# Antibody Fv variants against a bacterial GIY-YIG domain-containing protein

Target, a bacterial GIY-YIG domain-containing protein: MNYIYILFSNKDKRTYVGSTTDLNRRLSEHQTGKVKATKYRRPLILIYYEKYVSLKEARKREKYLKSSAGRKFIKKNNIVKYNGE

Starting Fv, numbered sequentially along each chain: VH: EVQLVESGGGLVQPGGSLRLSCAASGFTFSDYEMNWVRQAPGKGLEWVGEIFLSDQSYTTHYAESVKGRFTISRDDSKNSLYLQMNSLKTEDTAVYYCARSSPSGAGRDNPELGLAPWGQGTTVTVSS VL: DIVMTQTPLSLSVTPGQPASISCKSSQSLNLFNGYILLNWVLQKPGQSPQRLIYEASNRASGVPDRFSGSGSGTDFTLKISRVEAEDVGVYYCMQFMDLPTFGQGTKLEIK

In silico complex, binder last:
């Protein structure tokens, strides 16, 4: 199983899109500062994920979610929520 | 009222084909993942497969027991879900349900996860 | 595949008495930060299945408060505090951490 996930940084109020075959392990690595891209952006919250059997489809979806069309998808579906929203 | 209504079940010989339909109403069909689940006579529930949304390229996943023989599709303009069943076997004899699901981990309003609602089912009998 | 194992497979209960159904998964159903990808489903005689409990412990809309779910990781329990005649049917646990799978079902009957 391939997971596509979106984290929200409470520090900078921005998202991070990633992919993994082990979502729980990868989220633990983010939260414990083992991922360079997000180390200084903690605390991080998992706000969205999707499951794909095919690695090819997962990579395609990751690329889409990192694009401007993906940002519109994230906004349209209210995936980023703050407390009180 | 949210409703799902399956149709297209019937008697079919082994090796035959059948196409099931599921008509949806009472919700925005294009916002939800859709599933097929079956139940053989006197047996438990078995998940058959799922189809994702248009912005997920309508990606499908299948149980191993049906992979390569069954194809799930949807038509969002008709609020309809379909199951094309080819190379049918006697083991495919079951009541077939469609069921709605929210995307996994979705941050949508009121995300009650899992399969709800379910349709009333349509019966497929595969016998020689 | 994640294997879901229910016990007991059949249960006969006197009306007004409690009932308890166990479900065990071959892998943890916990996502990081608290999501639990386990549901309970009820199929009443002659009816289609209906969602009863989501995320291990949350009652679906319209489900009486005599139903409660608990557990995490690999061990889950559904309890009915006082069984009523309308509670008869087959109870399934279901996971969706991976491709969805169901337990074998627990048939609840009234004595």
């Amino acid at each position: 199983m391939n997971y596509i996930y979106i984290l929200f940084s409470n520090k900078d109020k921005r998202t991070y899109v990633g992919s993994t075959t082990d979502l729980n392990r990868r989220l633990s690595e983010h939260q414990t500062g083992k991922v360079k891209a997000t180390k200084y952006r903690r605390p991080l919250i998992l706000i969205y994920y999707e499951k794909y059997v095919s690695l090819k489809e997962a990579r395609k979806r990751e690329k889409y979610l990192k694009s401007s069309a993906g940002r519109k998808f994230i906004k349209k579906n209210n995936i980023v929520k703050y407390n009180g929203e | 009222e949210v409703q799902l209504v399956e149709s297209g079940g019937g008697l079919v010989q082994p090796g035959g084909s059948l196409r099931l339909s599921c008509a949806a109403s009472g919700f925005t069909f294009s916002d939800y993942e859709m599933n097929w689940v079956r139940q053989a006579p006197g047996k438990g529930l078995e998940w058959v497969g799922e189809i994702f949304l248009s912005d997920q390229s309508y990606t499908t996943h299948y149980a191993e027991s049906v992979k390569g023989r069954f194809t799930i599709s949807r038509d969002d303009s008709k609020n309809s879900l379909y199951l094309q069943m080819n190379s049918l076997k006697t083991e495919d004899t079951a009541v077939y349900y469609c069921a709605r699901s929210s995307p996994s981990g979705a941050g949508r309003d009121n995300p009650e996860l899992g399969l709800a609602p379910w349709g009333q089912g349509t019966t497929v009998t595969v016998s020689s | 595949d994640i294997v879901m194992t229910q016990t007991p497979l059949s249960l006969s209960v006197t009306p007004g008495q409690p009932a308890s159904i166990s479900c065990k998964s071959s892998q943890s159903l916990n996502l990081f930060n608290g999501y639990i990808l386990l549901n309970w489903v009820l199929q009443k005689p002659g009816q289609s299945p209906q969602r009863l409990i989501y995320e291990a412990s949350n009652r679906a809309s319209g489900v009486p408060d005599r139903f409660s779910g608990s557990g995490s990781g690999t061990d889950f329990t559904l309890k009915i505090s006082r069984v009523e005649a309308e509670d008869v049917g087959v109870y399934y646990c279901m996971q969706f951490m991976d491709l969805p799978t169901f337990g074998q079902g627990t048939k609840l009957e009234i004595k």

Every structure here was modeled, and every statement about binding is a prediction from a computed interface score, not a measurement.

## 1. Heavy-chain S57→T and S104→G, light-chain L99→F

This variant was inferior to the start by the score and was dropped. Light-chain L99 had packed against target M1, while heavy-chain S57 grazed target K60 and heavy-chain S104 grazed target Y49 and K51. The variant could not be placed reliably on the target, so its contacts offered no explanation.

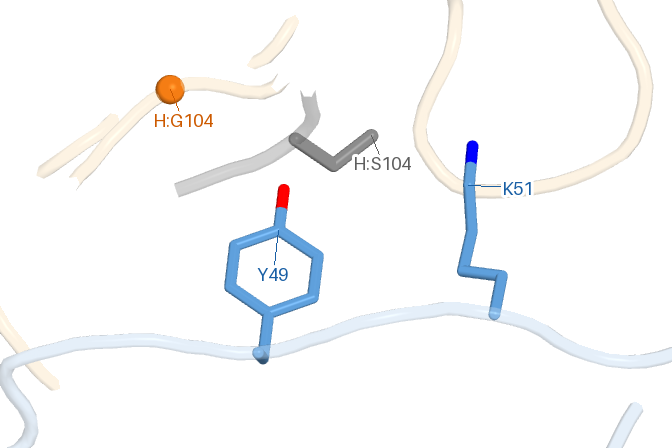
Heavy-chain S104→G is overlaid on the earlier pose, with the old side chain in gray, the new residue in orange and target Y49 and K51 in blue. Dashes in these pictures mark polar contacts in a single prediction; some don't hold up in repeat predictions, and the text doesn't count them.

## 2. Heavy-chain S57→G and G105→F, light-chain N33→Q

Together these substitutions were predicted to be beneficial, and the variant became the working design. In CDR-H3, F105 packed against target Y48 and I79, where glycine had offered little surface. The longer light-chain Q33 reached target I45 and L46 and hydrogen-bonded to the latter's backbone. Heavy-chain G57 made no stable contact. The added packing probably helped, though no substitution was tested alone.

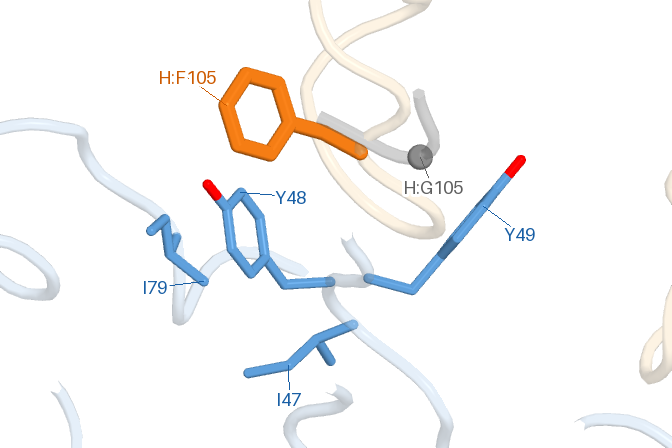
Heavy-chain G105→F is shown with target I47, Y48, Y49 and I79.

## 3. Heavy-chain S104→V, light-chain L31→W

By the model, this variant was far less likely to bind, and it was set aside. Light-chain L31 had nestled among target L23, L46 and Y49, and heavy-chain S104 had rested on the same tyrosine. No dependable pose emerged. Tryptophan may have been too bulky for the leucine's site, but the valine could also have contributed.

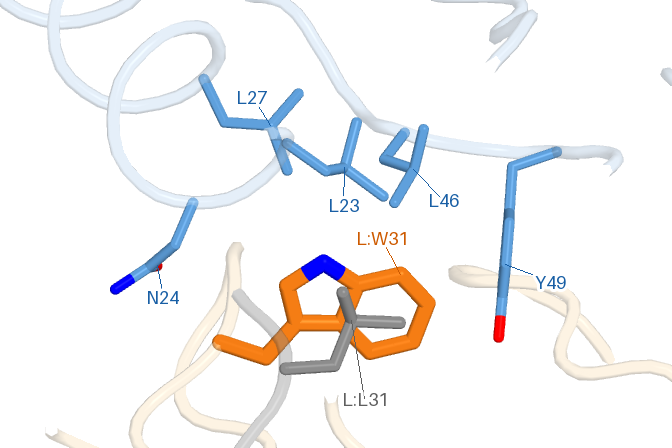
Light-chain L31→W is shown with target L23, N24, L27, L46 and Y49.

## 4. Heavy-chain F52→Y

This substitution was superior by the score and was kept. The CDR-H2 ring still packed against target K51 and Y52, and its new hydroxyl hydrogen-bonded to the target K51 backbone. Adding a polar bond without sacrificing packing probably explained the gain. Elsewhere, heavy-chain A106 gained a backbone hydrogen bond with target I47, and light-chain D98 met target M1.

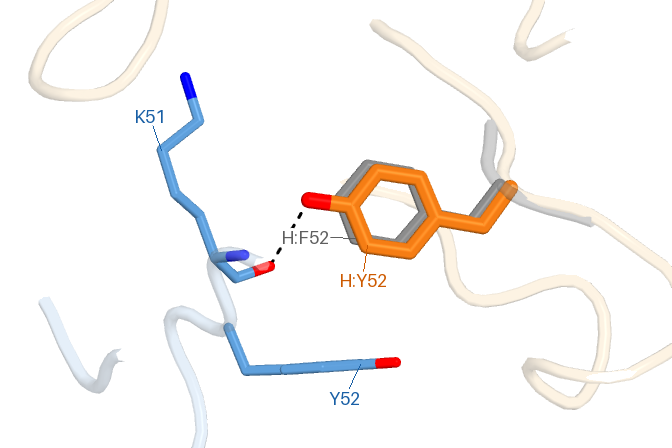
Heavy-chain F52→Y appears beside target K51 and Y52.

## 5. Heavy-chain E33→Y and G57→S

The pair was predicted to be strongly beneficial and joined the working design. Heavy-chain S57, the starting residue restored, hydrogen-bonded to target K60, which glycine had not engaged. Heavy-chain Y33 only brushed target E50, although removing a negative charge near that glutamate may have helped. Heavy-chain D55 also gained a salt bridge with target R61, and heavy-chain Q56 traded packing on target E50 for a hydrogen bond to target Y52. The two substitutions' contributions could not be separated.

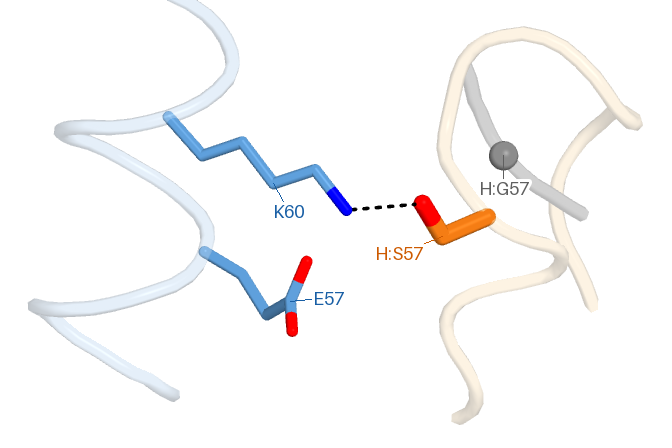
Heavy-chain G57→S is shown with target E57 and K60.

## 6. Heavy-chain R108→T, light-chain L31→H and Q33→F

This combination was far inferior by the score and was discarded. Light-chain H31 kept target L46 but lost L23 and Y49, suggesting that a polar ring suited this hydrophobic patch poorly. Light-chain F33 spread across target Q31, L44, I45 and L46 but lacked glutamine's hydrogen bond. Heavy-chain position 108 made no steady contact either way, and heavy-chain S57 lost its bond to target K60.

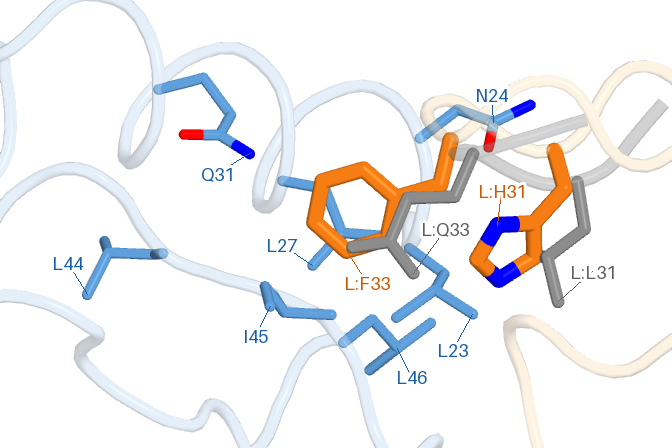
Light-chain Q33→F and L31→H appear with target L23, N24, L27, Q31, L44, I45 and L46.

## 7. Heavy-chain Y52→Q and S57→D, light-chain Q33→L

The model rated this variant much less likely to bind, so the working design stood. Heavy-chain Q52 preserved the bond to the target K51 backbone but lost the ring's packing. Light-chain L33 retained only target I45. A new salt bridge between heavy-chain D57 and target K60 apparently did not compensate.

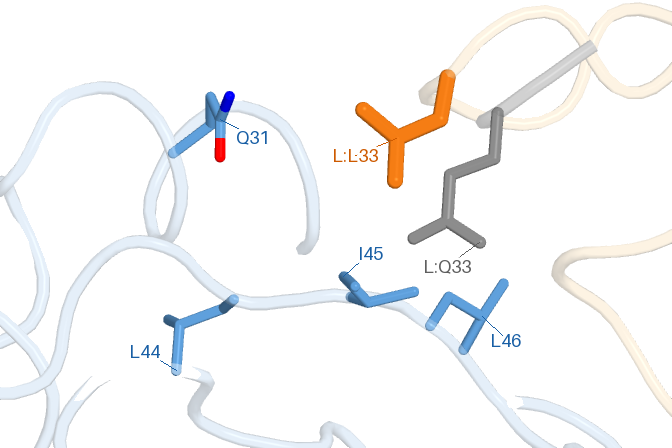
Light-chain Q33→L is shown with target Q31, L44, I45 and L46.

## 8. Heavy-chain Y52→N

Asparagine was predicted to be deleterious and was not adopted. It merely grazed target Y52, giving up both the aromatic packing and the bond to the target K51 backbone. Heavy-chain S57 also lost its bond to target K60. This single change suggested that the position needed tyrosine's reach and surface.

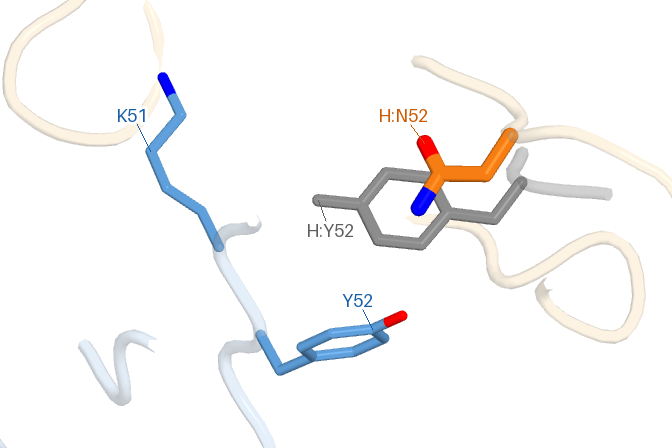
Heavy-chain Y52→N appears beside target K51 and Y52.

## 9. Heavy-chain Y52→P, S104→R and G107→R

By the score, this variant was markedly inferior, and it was dropped. Heavy-chain P52 kept none of tyrosine's contacts. In CDR-H3, R104 only skimmed target Y48, where serine had packed, while R107 reached target Y82. Losing the tyrosine probably contributed, as in variant 8, but the arginines' share was unresolved.

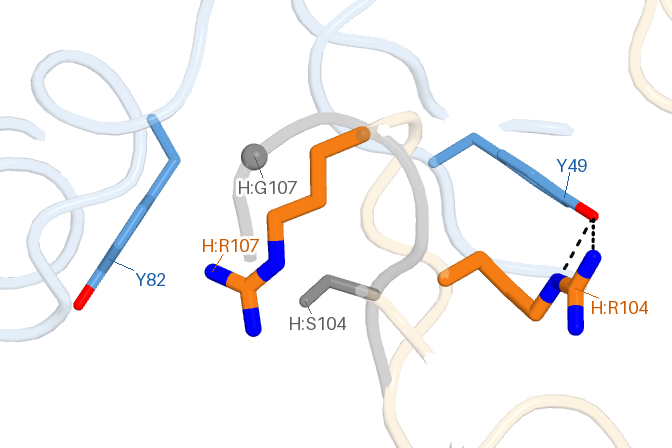
Heavy-chain G107→R and S104→R appear with target Y49 and Y82, with the earlier binder overlaid on the new pose.

## 10. Light-chain N30→D

The change was predicted to be neutral, and asparagine stayed. Both residues hydrogen-bonded to target N24 through their own backbone, which probably made the side chain's charge unimportant.

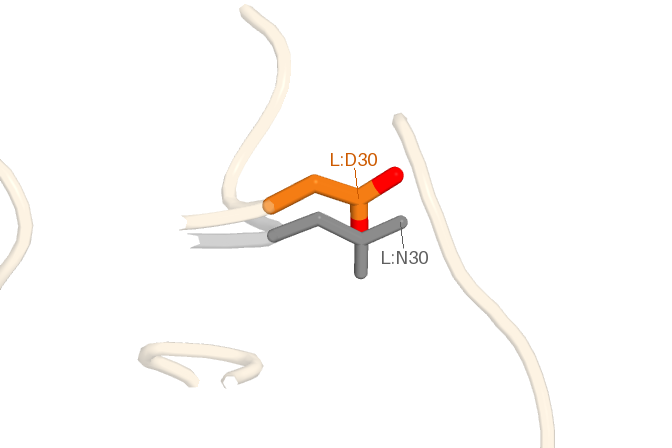
Light-chain N30→D is shown with no target residue near enough to draw.

## 11. Heavy-chain G107→I, light-chain L31→Y

This pair was predicted to be strongly deleterious and was rejected. Heavy-chain G107 had lain at the edge of target N78, I79 and K81, and light-chain L31 had packed against target L23, L46 and Y49. The model found no trustworthy placement for the variant. Crowding at either site was plausible but unconfirmed.

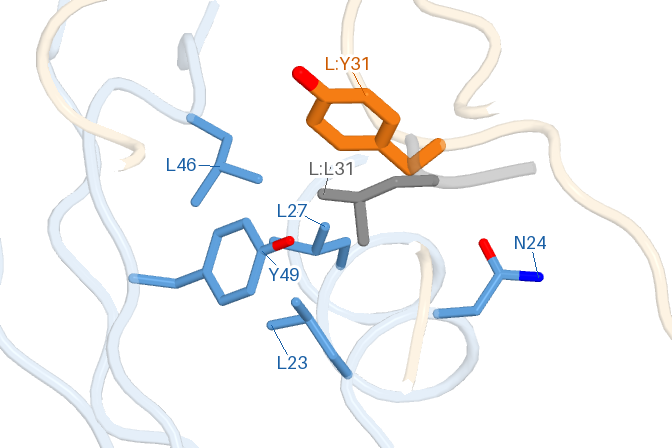
Light-chain L31→Y is shown with target L23, N24, L27, L46 and Y49.

## 12. Heavy-chain A106→L

Leucine made the Fv more likely to bind, by the model, and was carried forward. Alanine had packed only against target I47, whereas leucine covered target L46, I47 and Y49 and made a backbone-to-backbone hydrogen bond with I47. Heavy-chain F105 and R108 also gained contacts with target N77. The larger hydrophobic side chain seemed to seat CDR-H3 more fully along the target strand.

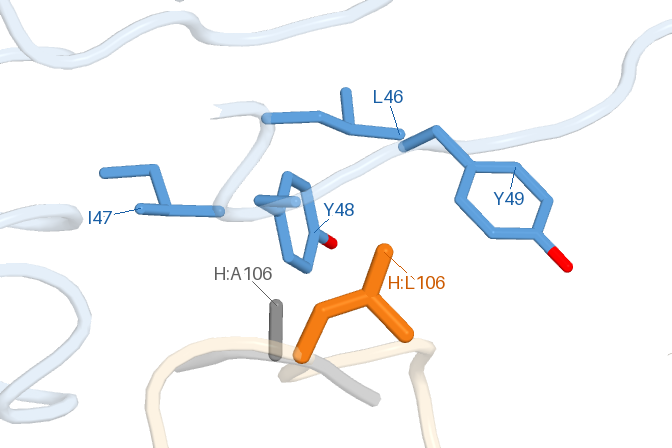
Heavy-chain A106→L appears with target L46, I47, Y48 and Y49.

## 13. Heavy-chain Q56→R

This variant was about level by the score, so glutamine remained. Glutamine had hydrogen-bonded to target E50 and Y52. Arginine formed a salt bridge with target E50, bonded to Y48 and packed against F73, but brought its positive charge close to target R61. That repulsion may have offset the gains.

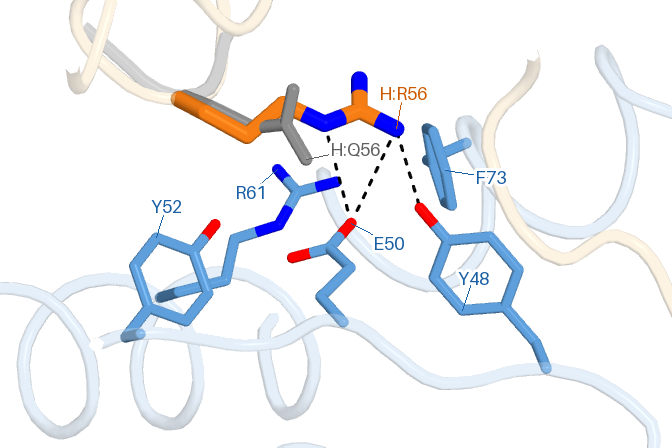
Heavy-chain Q56→R is shown with target Y48, E50, Y52, R61 and F73.

## 14. Heavy-chain D55→F and F105→P, light-chain F32→L

Binding was far less likely for this variant, by the model, and none of its substitutions was kept. Heavy-chain F55 packed against target R61 and F73 but forfeited the salt bridge. Heavy-chain P105 touched target Y49 in place of Y48, N77 and I79. Light-chain L32 kept its contacts with target N24 and L27 and exchanged Q31 for S28. Lost charge pairing and lost aromatic surface could each have mattered.

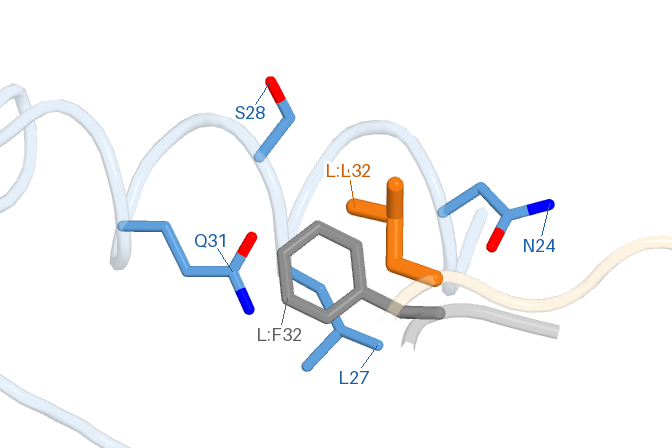
Light-chain F32→L appears with target N24, L27, S28 and Q31.

## 15. Heavy-chain T59→I

The prediction was neutral, and threonine was retained. Isoleucine maintained the packing against target Y52 and added target E57, but heavy-chain S57 lost its bond to target K60, possibly canceling any benefit.

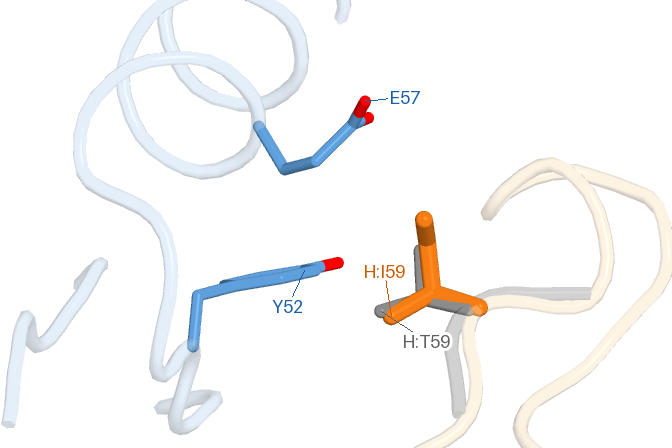
Heavy-chain T59→I is shown beside target Y52 and E57.

## 16. Light-chain Q33→G

The score hardly moved, and the working design was unchanged. Glycine gave up the packing on target I45 and L46 and the hydrogen bond, so the contacts did not explain the result. It suggested that these interactions were dispensable here, and that their loss was an unlikely explanation for variants 6 and 7.

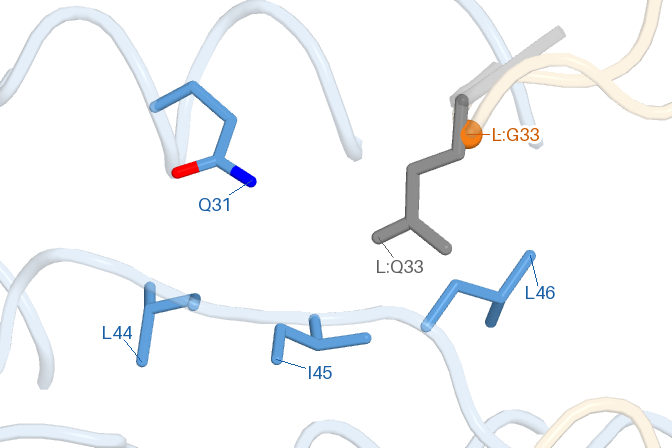
Light-chain Q33→G appears with target Q31, L44, I45 and L46.

## 17. Light-chain M97→I

By the model, this variant was about as likely to bind, and methionine stayed. Both CDR-L3 residues bonded to target Y3 through their backbone, which probably explained the tolerance.

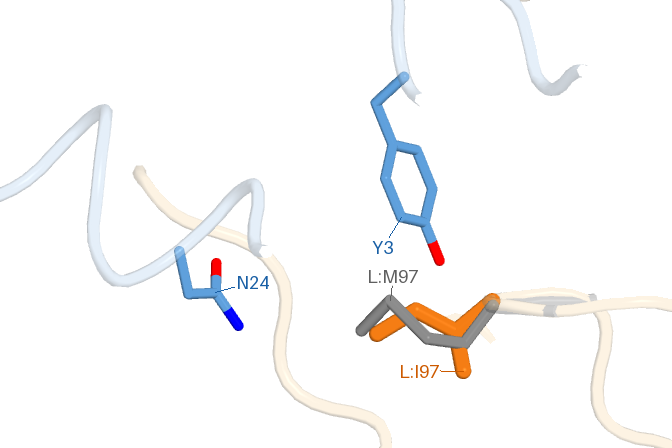
Light-chain M97→I is shown with target Y3 and N24.

## The resulting design and what the predictions favor

Variant 12 was the best overall, far superior to the start by the score and with a confidently modeled interface. It differed from the start by heavy-chain E33→Y, F52→Y, G105→F and A106→L and light-chain N33→Q.

Final Fv: VH: EVQLVESGGGLVQPGGSLRLSCAASGFTFSDYYMNWVRQAPGKGLEWVGEIYLSDQSYTTHYAESVKGRFTISRDDSKNSLYLQMNSLKTEDTAVYYCARSSPSFLGRDNPELGLAPWGQGTTVTVSS VL: DIVMTQTPLSLSVTPGQPASISCKSSQSLNLFQGYILLNWVLQKPGQSPQRLIYEASNRASGVPDRFSGSGSGTDFTLKISRVEAEDVGVYYCMQFMDLPTFGQGTKLEIK

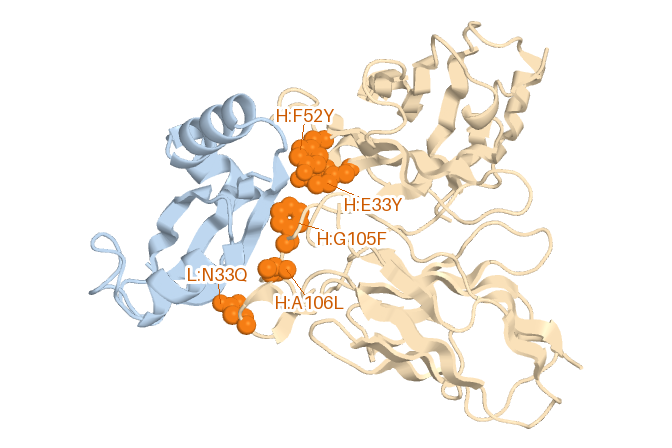
The final complex is shown with the target in pale blue, the binder in pale orange and the side chains that differ from the start as orange spheres.

The predictions favored hydrophobic packing and backbone hydrogen bonds along the target strand from L46 to Y52. Single substitutions supported tyrosine at heavy-chain 52 and leucine at heavy-chain 106. Combined substitutions pointed, less directly, to phenylalanine at heavy-chain 105, leucine at light-chain 31, an acidic heavy-chain 55 facing target R61, and heavy-chain Y33 together with S57.

Light-chain 30, 33 and 97 and heavy-chain 56 and 59 each tolerated a single substitution without predicted gain. The model disfavored every variant that removed the ring at heavy-chain 52, put a ring at light-chain 31, or replaced the small heavy-chain S104 or G107, though only the first of these was tested in isolation.